# A nanobody against a gp53-like domain

The target was a gp53-like domain-containing protein from Enterobacteriaceae, possibly one domain of a longer chain: MSSFQSSASTSGYACLPSGIIFQWGLLTSSSKYNFNFPVVFPNKVFILIGMAHTTDTADVSFFSMVNGYAKNNSSAYLASVKVVQGDSQYHDRSIMWLAIGC

The starting binder was a nanobody: EVQLVESGGGLVQPGGSLRLSCAASGSTSGALQMAWYRQAPGKGRELVAGIFDPGNIFYADSVKGRFTISRDNAKNTLYLQMNSLRPEDTAVYYCAFNFLDYSKGEGLTYWGQGTLVTVSS

Predicted structure:
Amino acid sequence: MSSFQSSASTSGYACLPSGIIFQWGLLTSSSKYNFNFPVVFPNKVFILIGMAHTTDTADVSFFSMVNGYAKNNSSAYLASVKVVQGDSQYHDRSIMWLAIGC
Amino acid sequence: EVQLVESGGGLVQPGGSLRLSCAASGSTSGALQMAWYRQAPGKGRELVAGIFDPGNIFYADSVKGRFTISRDNAKNTLYLQMNSLRPEDTAVYYCAFNFLDYSKGEGLTYWGQGTLVTVSS
Repeated sequence: MSSFQSSASTSGYACLPSGIIFQWGLLTSSSKYNFNFPVVFPNKVFILIGMAHTTDTADVSFFSMVNGYAKNNSSAYLASVKVVQGDSQYHDRSIMWLAIGC
Repeated sequence: EVQLVESGGGLVQPGGSLRLSCAASGSTSGALQMAWYRQAPGKGRELVAGIFDPGNIFYADSVKGRFTISRDNAKNTLYLQMNSLRPEDTAVYYCAFNFLDYSKGEGLTYWGQGTLVTVSS
């Protein structure tokens, strides 16, 4: 079984011969994202991770963190959280994400 | 824009067979995944069988060996051949085509209206 990316962009998927599926994307213009994966995982989502896209800011007094979870085999929730001195709040950031499953 | 219309559902006795069809209108080039789902009364919608690009096929454990998914590219139609039907297969069956929404970077699913399959015990 072979796999390939159907898109040469910042979003897509690839399926390995083992049946492991990688999916990825870029979410923009919000602090909270309810979104669908490019394809449905037939069996299970093993891993979902995201990184807030903290572009070049010369004066960074806070950290951007990503919270979220896979809601089911077809969709997920991710959110960007600003953390300053132990306090946190949602803030708008793009999120680069990766999901692995089968 | 894609529109999907299912057909072929009906009433059948246990052990019987049905063939579902999903006719797609509009462009289906670029579809990442084509699949059949079903939803029994009072239950959530579940994936039954799917075709990944490029032709990788998945079946739910509950239907392996009994159902066969296939596609006719010339007719732009997705099929589900259902054999050895059981009362537990009673559900509304939906076809779905998954695309990538490049502007949002997320999946976009088109659904049919569904076709009812009833397997009387």

The site combined target strand residues, including Tyr13, Ile21, Phe35 and Asn36, with the loop running from Phe37 to Pro42. The nanobody's CDR1 and CDR2 met Tyr13 and that loop, while CDR3 reached Ser11 and the stretch from Phe35 to Pro38. Residues are numbered sequentially along each chain, without an antibody numbering scheme.

All structures were modelled, and every statement about binding rests on a computed assessment of the interface, not a measurement. Each mutant was compared with its parent, the best design up to that point. Mutated residues always belong to the binder.

## The Phe37–Val40 loop and Cys15

Asn98Tyr, in CDR3, caused a large fall in predicted affinity. The asparagine had hydrogen-bonded to the backbone of target Pro38, whereas the mutant could not be placed reliably on the target. A rigid aromatic ring may have been hard to fit against this loop. The starting design remained the parent.

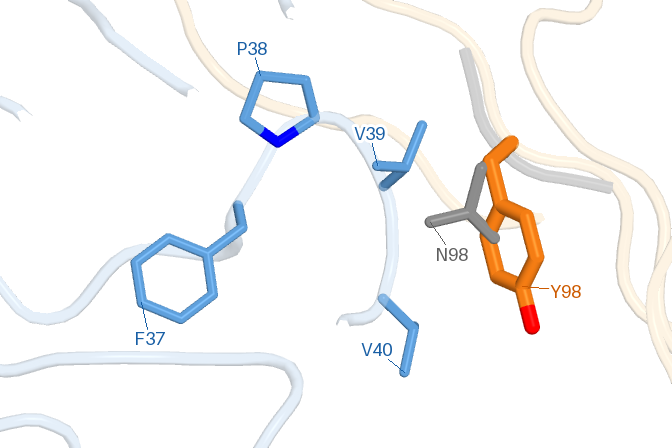
Asn98Tyr, laid onto the starting design's pose near target Phe37 to Val40, with the old side chain gray, the new one orange and target residues blue. Here and below, any dashes link polar atoms that lie close in one sampled model; only those that persist from model to model count as bonds in the text.

Asn98Arg was predicted to strengthen binding. Where asparagine had bonded only to Pro38, arginine hydrogen-bonded to the backbones of target Phe37, Pro38 and Ser74 and lay against Val39 and Val40. Binder Glu106 also gained a bond to the backbone of target Asn36. Arginine probably suited the site because its flexible stem can cover nonpolar side chains while its guanidinium group donates hydrogen bonds to carbonyl oxygens. This mutant became the parent.

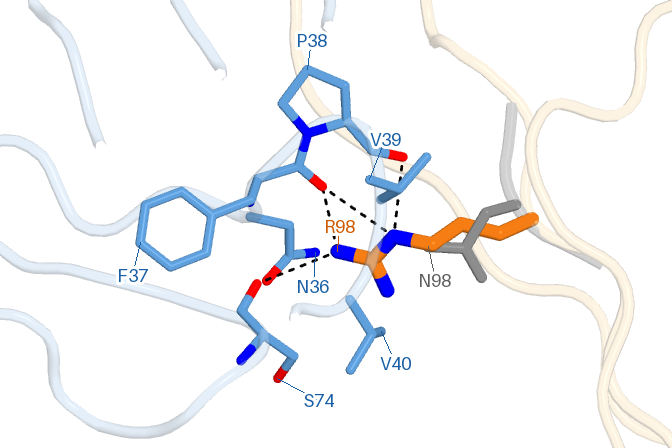
Asn98Arg with target Asn36 to Val40 and Ser74.

With Asn56Ile, in CDR2, predicted affinity stayed about level. Asparagine had only grazed target Ser3 and Cys15, and isoleucine settled against Gln5 and Cys15. The added nonpolar contact brought no evident benefit, and the mutation was not kept.

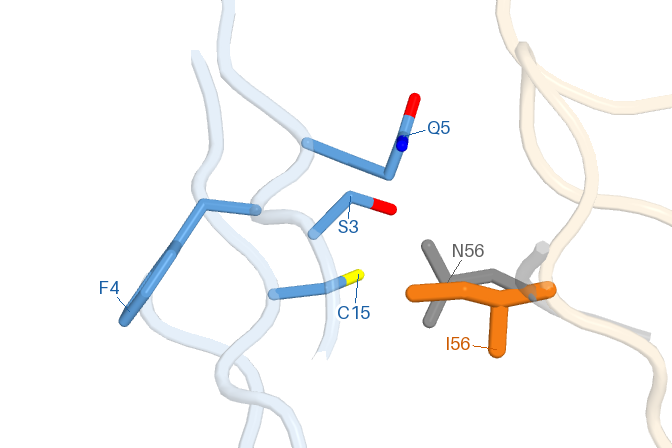
Asn56Ile with target Ser3, Phe4, Gln5 and Cys15.

Arg98Thr was predicted to weaken binding greatly. No dependable model of the complex emerged to set beside the parent's. A short, branched threonine presumably could neither span the target backbone groups that arginine had reached nor cover Val39 and Val40. Arg98 stayed.

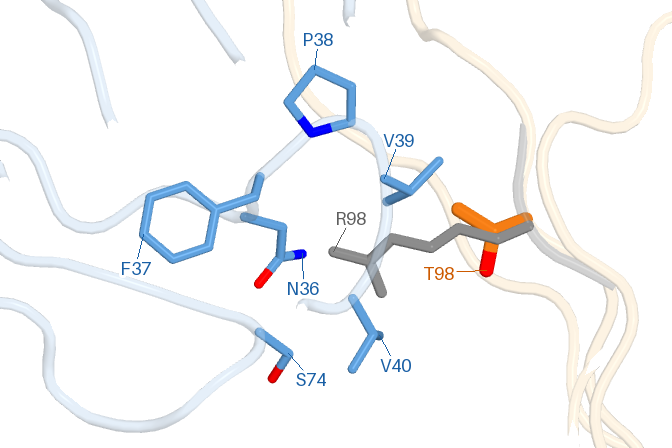
Arg98Thr with target Asn36 to Val40 and Ser74.

## Around Pro38 and Tyr13

Leu100Met, in CDR3, left predicted affinity essentially unchanged. Both side chains rested on target Ser11 and Pro38, which suggested that this surface accepted a medium-sized nonpolar group whether branched or unbranched. The parent kept its leucine.

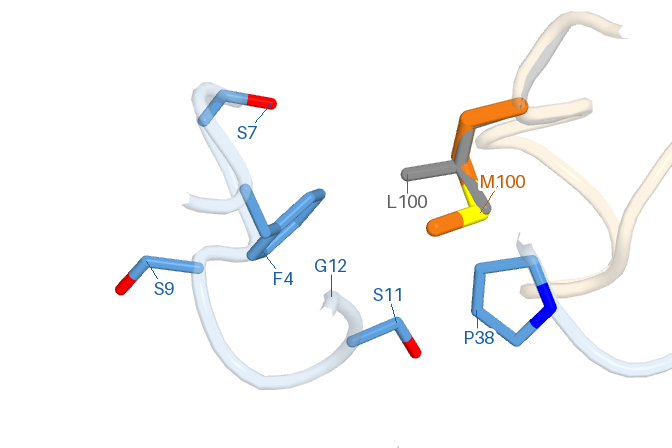
Leu100Met with nearby target residues, including Ser11, Gly12 and Pro38.

Predicted affinity dropped steeply with Leu32Tyr, in CDR1. Leucine had fitted against target Tyr13, Pro38 and Val39 while its backbone hydrogen-bonded to Tyr13. The tyrosine mutant had no convincing bound arrangement, so the cause could only be inferred: a longer, flat side chain may not have fitted the space among those residues. It was discarded.

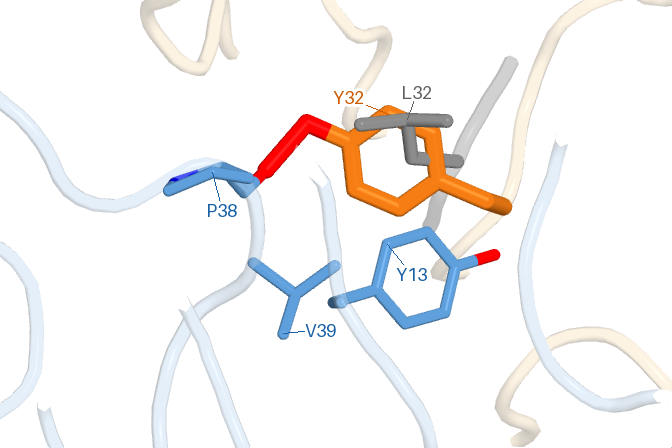
Leu32Tyr with target Tyr13, Pro38 and Val39.

Pro54Thr, in CDR2, raised predicted affinity. Proline had made no lasting contact with the target, but threonine packed against Phe4 and Tyr13. Its neighbours gained too: binder Phe52 recovered the contact with Tyr13 seen in the starting design, and the side chain of binder Asp53 hydrogen-bonded to that tyrosine. Removing proline's backbone constraint may have let the loop settle around the ring. The new parent carried both Asn98Arg and Pro54Thr.

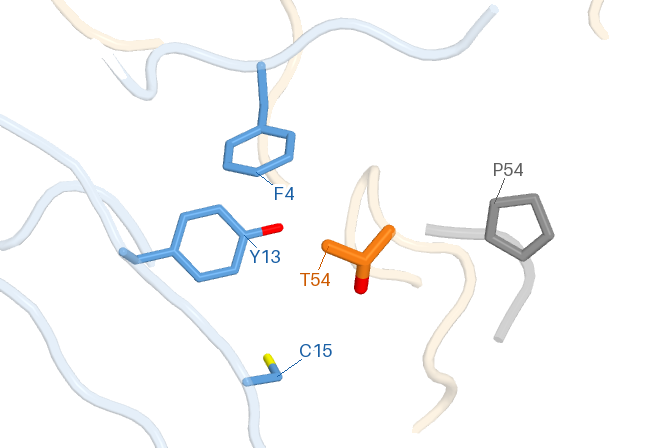
Pro54Thr with target Phe4, Tyr13 and Cys15, the old binder laid onto the new pose.

## CDR3 along the Asn36 strand

Glu106Gln made little difference to predicted binding. Glutamine preserved the packing on target Phe35 and the hydrogen bond to the Asn36 backbone, although it no longer packed on Asn36, and binder Leu32 lost its backbone bond to target Tyr13. The negative charge thus appeared dispensable. The parent was retained.

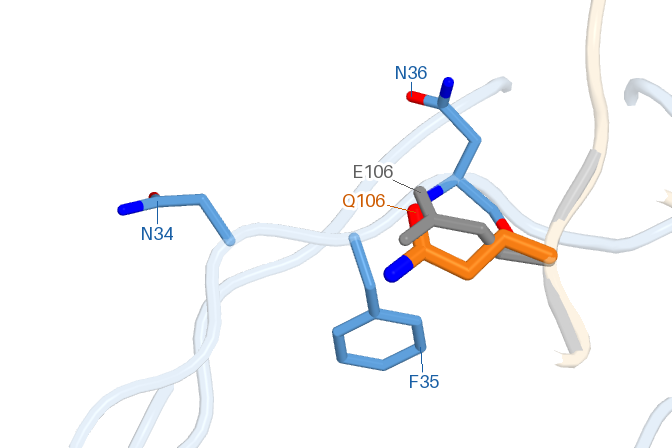
Glu106Gln with target Asn34, Phe35 and Asn36.

For Gly107Ser, the prediction was much weaker binding. Glycine had paired backbone to backbone with target Asn36 and Phe37. Serine maintained the pairing with Asn36 and touched Pro38, but bonded to the Phe37 backbone through its side chain instead. Binder Leu32 again lost its bond to target Tyr13, though the same loss had carried no clear cost in Glu106Gln. The likelier problem was that even a small side chain disturbed the close approach of the main chains. Glycine was kept.

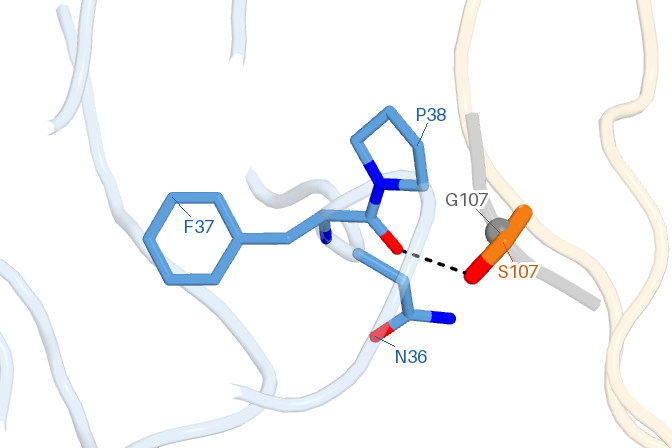
Gly107Ser with target Asn36, Phe37 and Pro38.

## CDR2 on the Tyr13 surface

Phe52Val lowered predicted affinity sharply and was rejected. Phenylalanine had spanned a hydrophobic patch formed by target Tyr13, Cys15, Ile21, Val39 and Pro42, of which valine reached only Tyr13 and Val39. Binder Asn56 picked up contact with Cys15, while Leu32 lost its backbone bond to Tyr13. Valine was apparently too small to cover the patch.

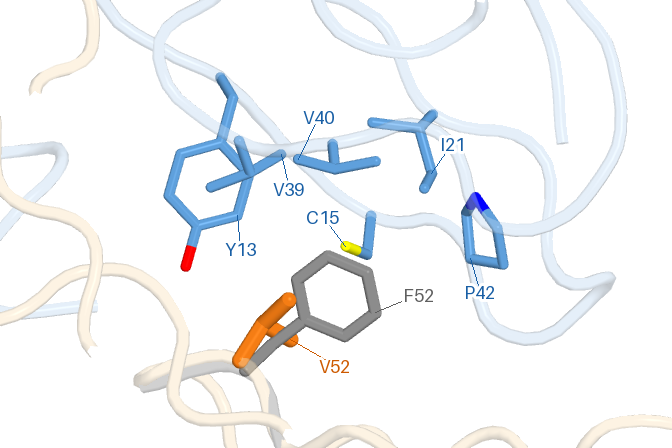
Phe52Val with target Tyr13, Cys15, Ile21, Val39, Val40 and Pro42.

Asp53Phe was also predicted to weaken binding severely. Aspartate had packed against target Tyr13 and hydrogen-bonded to it through both backbone and side chain, whereas phenylalanine scarcely reached it. A compact polar partner seemed to serve this tyrosine better than another aromatic ring, and Asp53 remained.

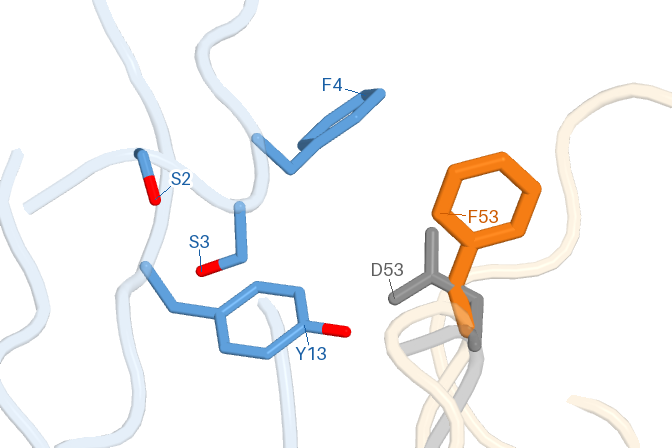
Asp53Phe with target Ser2, Ser3, Phe4 and Tyr13.

A large fall in predicted affinity followed Phe52Trp. Despite its size, tryptophan retained only target Tyr13 and Pro42 from the patch that phenylalanine had covered, and the nanobody shifted on the target. Binder Gln33 lost its packing on Val40, Asp53 its backbone bond to Tyr13, and Arg98 its bond to Ser74. Together with the valine mutant, this suggested a patch matched in size to phenylalanine, which the parent kept.

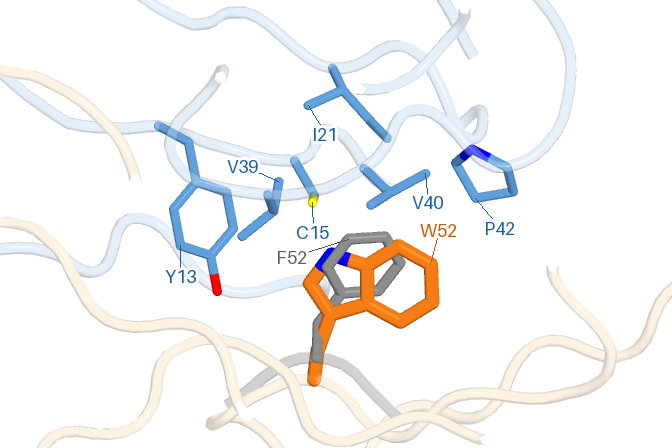
Phe52Trp with target Tyr13, Cys15, Ile21, Val39, Val40 and Pro42.

## The CDR1 and CDR3 loops

Gly30Ser, in CDR1, had no appreciable effect on predicted affinity. Neither residue touched the target consistently, so the added hydroxyl had no steady partner there. The mutation was not adopted.

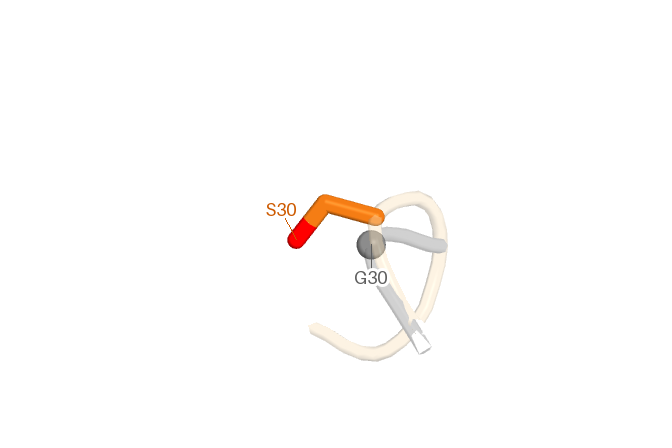
Gly30Ser, with no target residue close enough to be drawn.

Predicted binding was likewise much the same after Phe99Tyr, in CDR3. Either ring only brushed target Pro38, and the hydroxyl made no new interaction with the target. The parent stood.

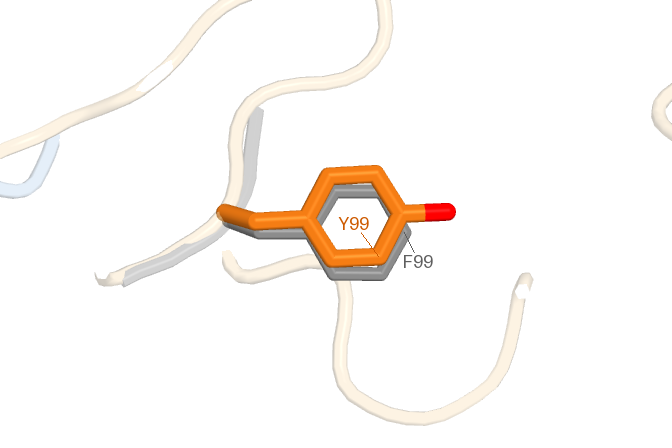
Phe99Tyr, with no target residue near enough to appear.

Gly107Thr was predicted to weaken binding markedly. Threonine's side chain packed against target Asn36 and Phe37 and hydrogen-bonded to their backbones, but glycine's main-chain pairing with both was gone. Binder Leu32 and Asp53 lost their backbone bonds to target Tyr13, and Leu100 lost contact with Pro38. As with serine, side-chain bonds seemed a poor substitute for direct backbone pairing, and glycine stayed.

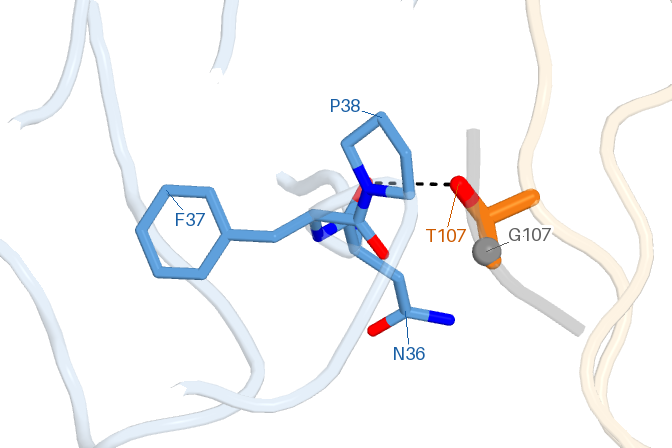
Gly107Thr with target Asn36, Phe37 and Pro38.

Tyr102Ser, in CDR3, left predicted affinity about where it was. Tyrosine had touched target Ser7 in the starting design but had no persistent contact in this parent, and serine had none either. Removing the ring cost nothing evident, and the mutation was not carried forward.

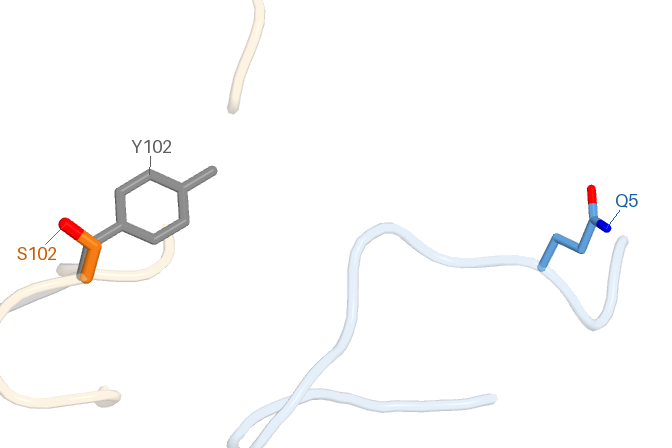
Tyr102Ser with target Gln5.

## The interface as a whole

The best design carried Pro54Thr and Asn98Arg: EVQLVESGGGLVQPGGSLRLSCAASGSTSGALQMAWYRQAPGKGRELVAGIFDTGNIFYADSVKGRFTISRDNAKNTLYLQMNSLRPEDTAVYYCAFRFLDYSKGEGLTYWGQGTLVTVSS

Its predicted binding was far stronger than that of the starting nanobody, although the modelled interface was only moderately certain.

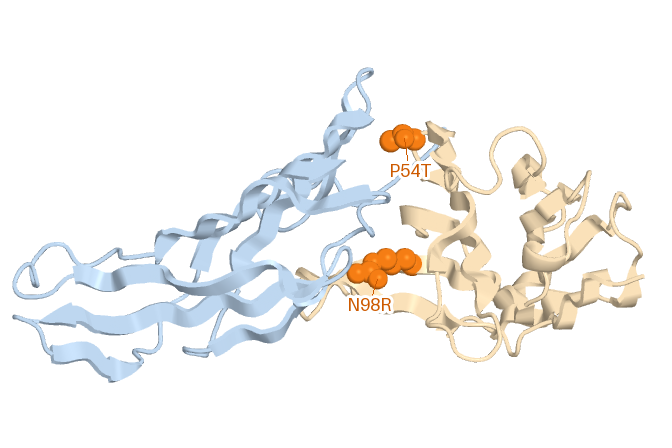
The final complex, with the target pale blue, the binder pale orange and the side chains that differ from the start shown as orange spheres.

The predictions favored a binder that combined closely fitted nonpolar packing with hydrogen bonds to the target's backbone. On the surface around target Tyr13 and Val39, they preferred leucine at binder position 32 and phenylalanine at 52, with aspartate at 53 bonding to the tyrosine and threonine at 54 lying against it and Phe4. At 98 they favored arginine, a long hydrogen-bond donor able to reach the Phe37, Pro38 and Ser74 backbones. At 107 they favored glycine, which allowed main-chain pairing with Asn36 and Phe37. Binder Gln33, Leu47, Phe58 and Gly105 also contacted the target but were not tested.

Position 100 accepted leucine or methionine, and 106 glutamate or glutamine, while the substitutions at 30, 56, 99 and 102 mattered little. The changes to avoid, by these predictions, were an aromatic ring at 32, 53 or 98, threonine at 98, a smaller or larger residue at 52, and even a small side chain at 107.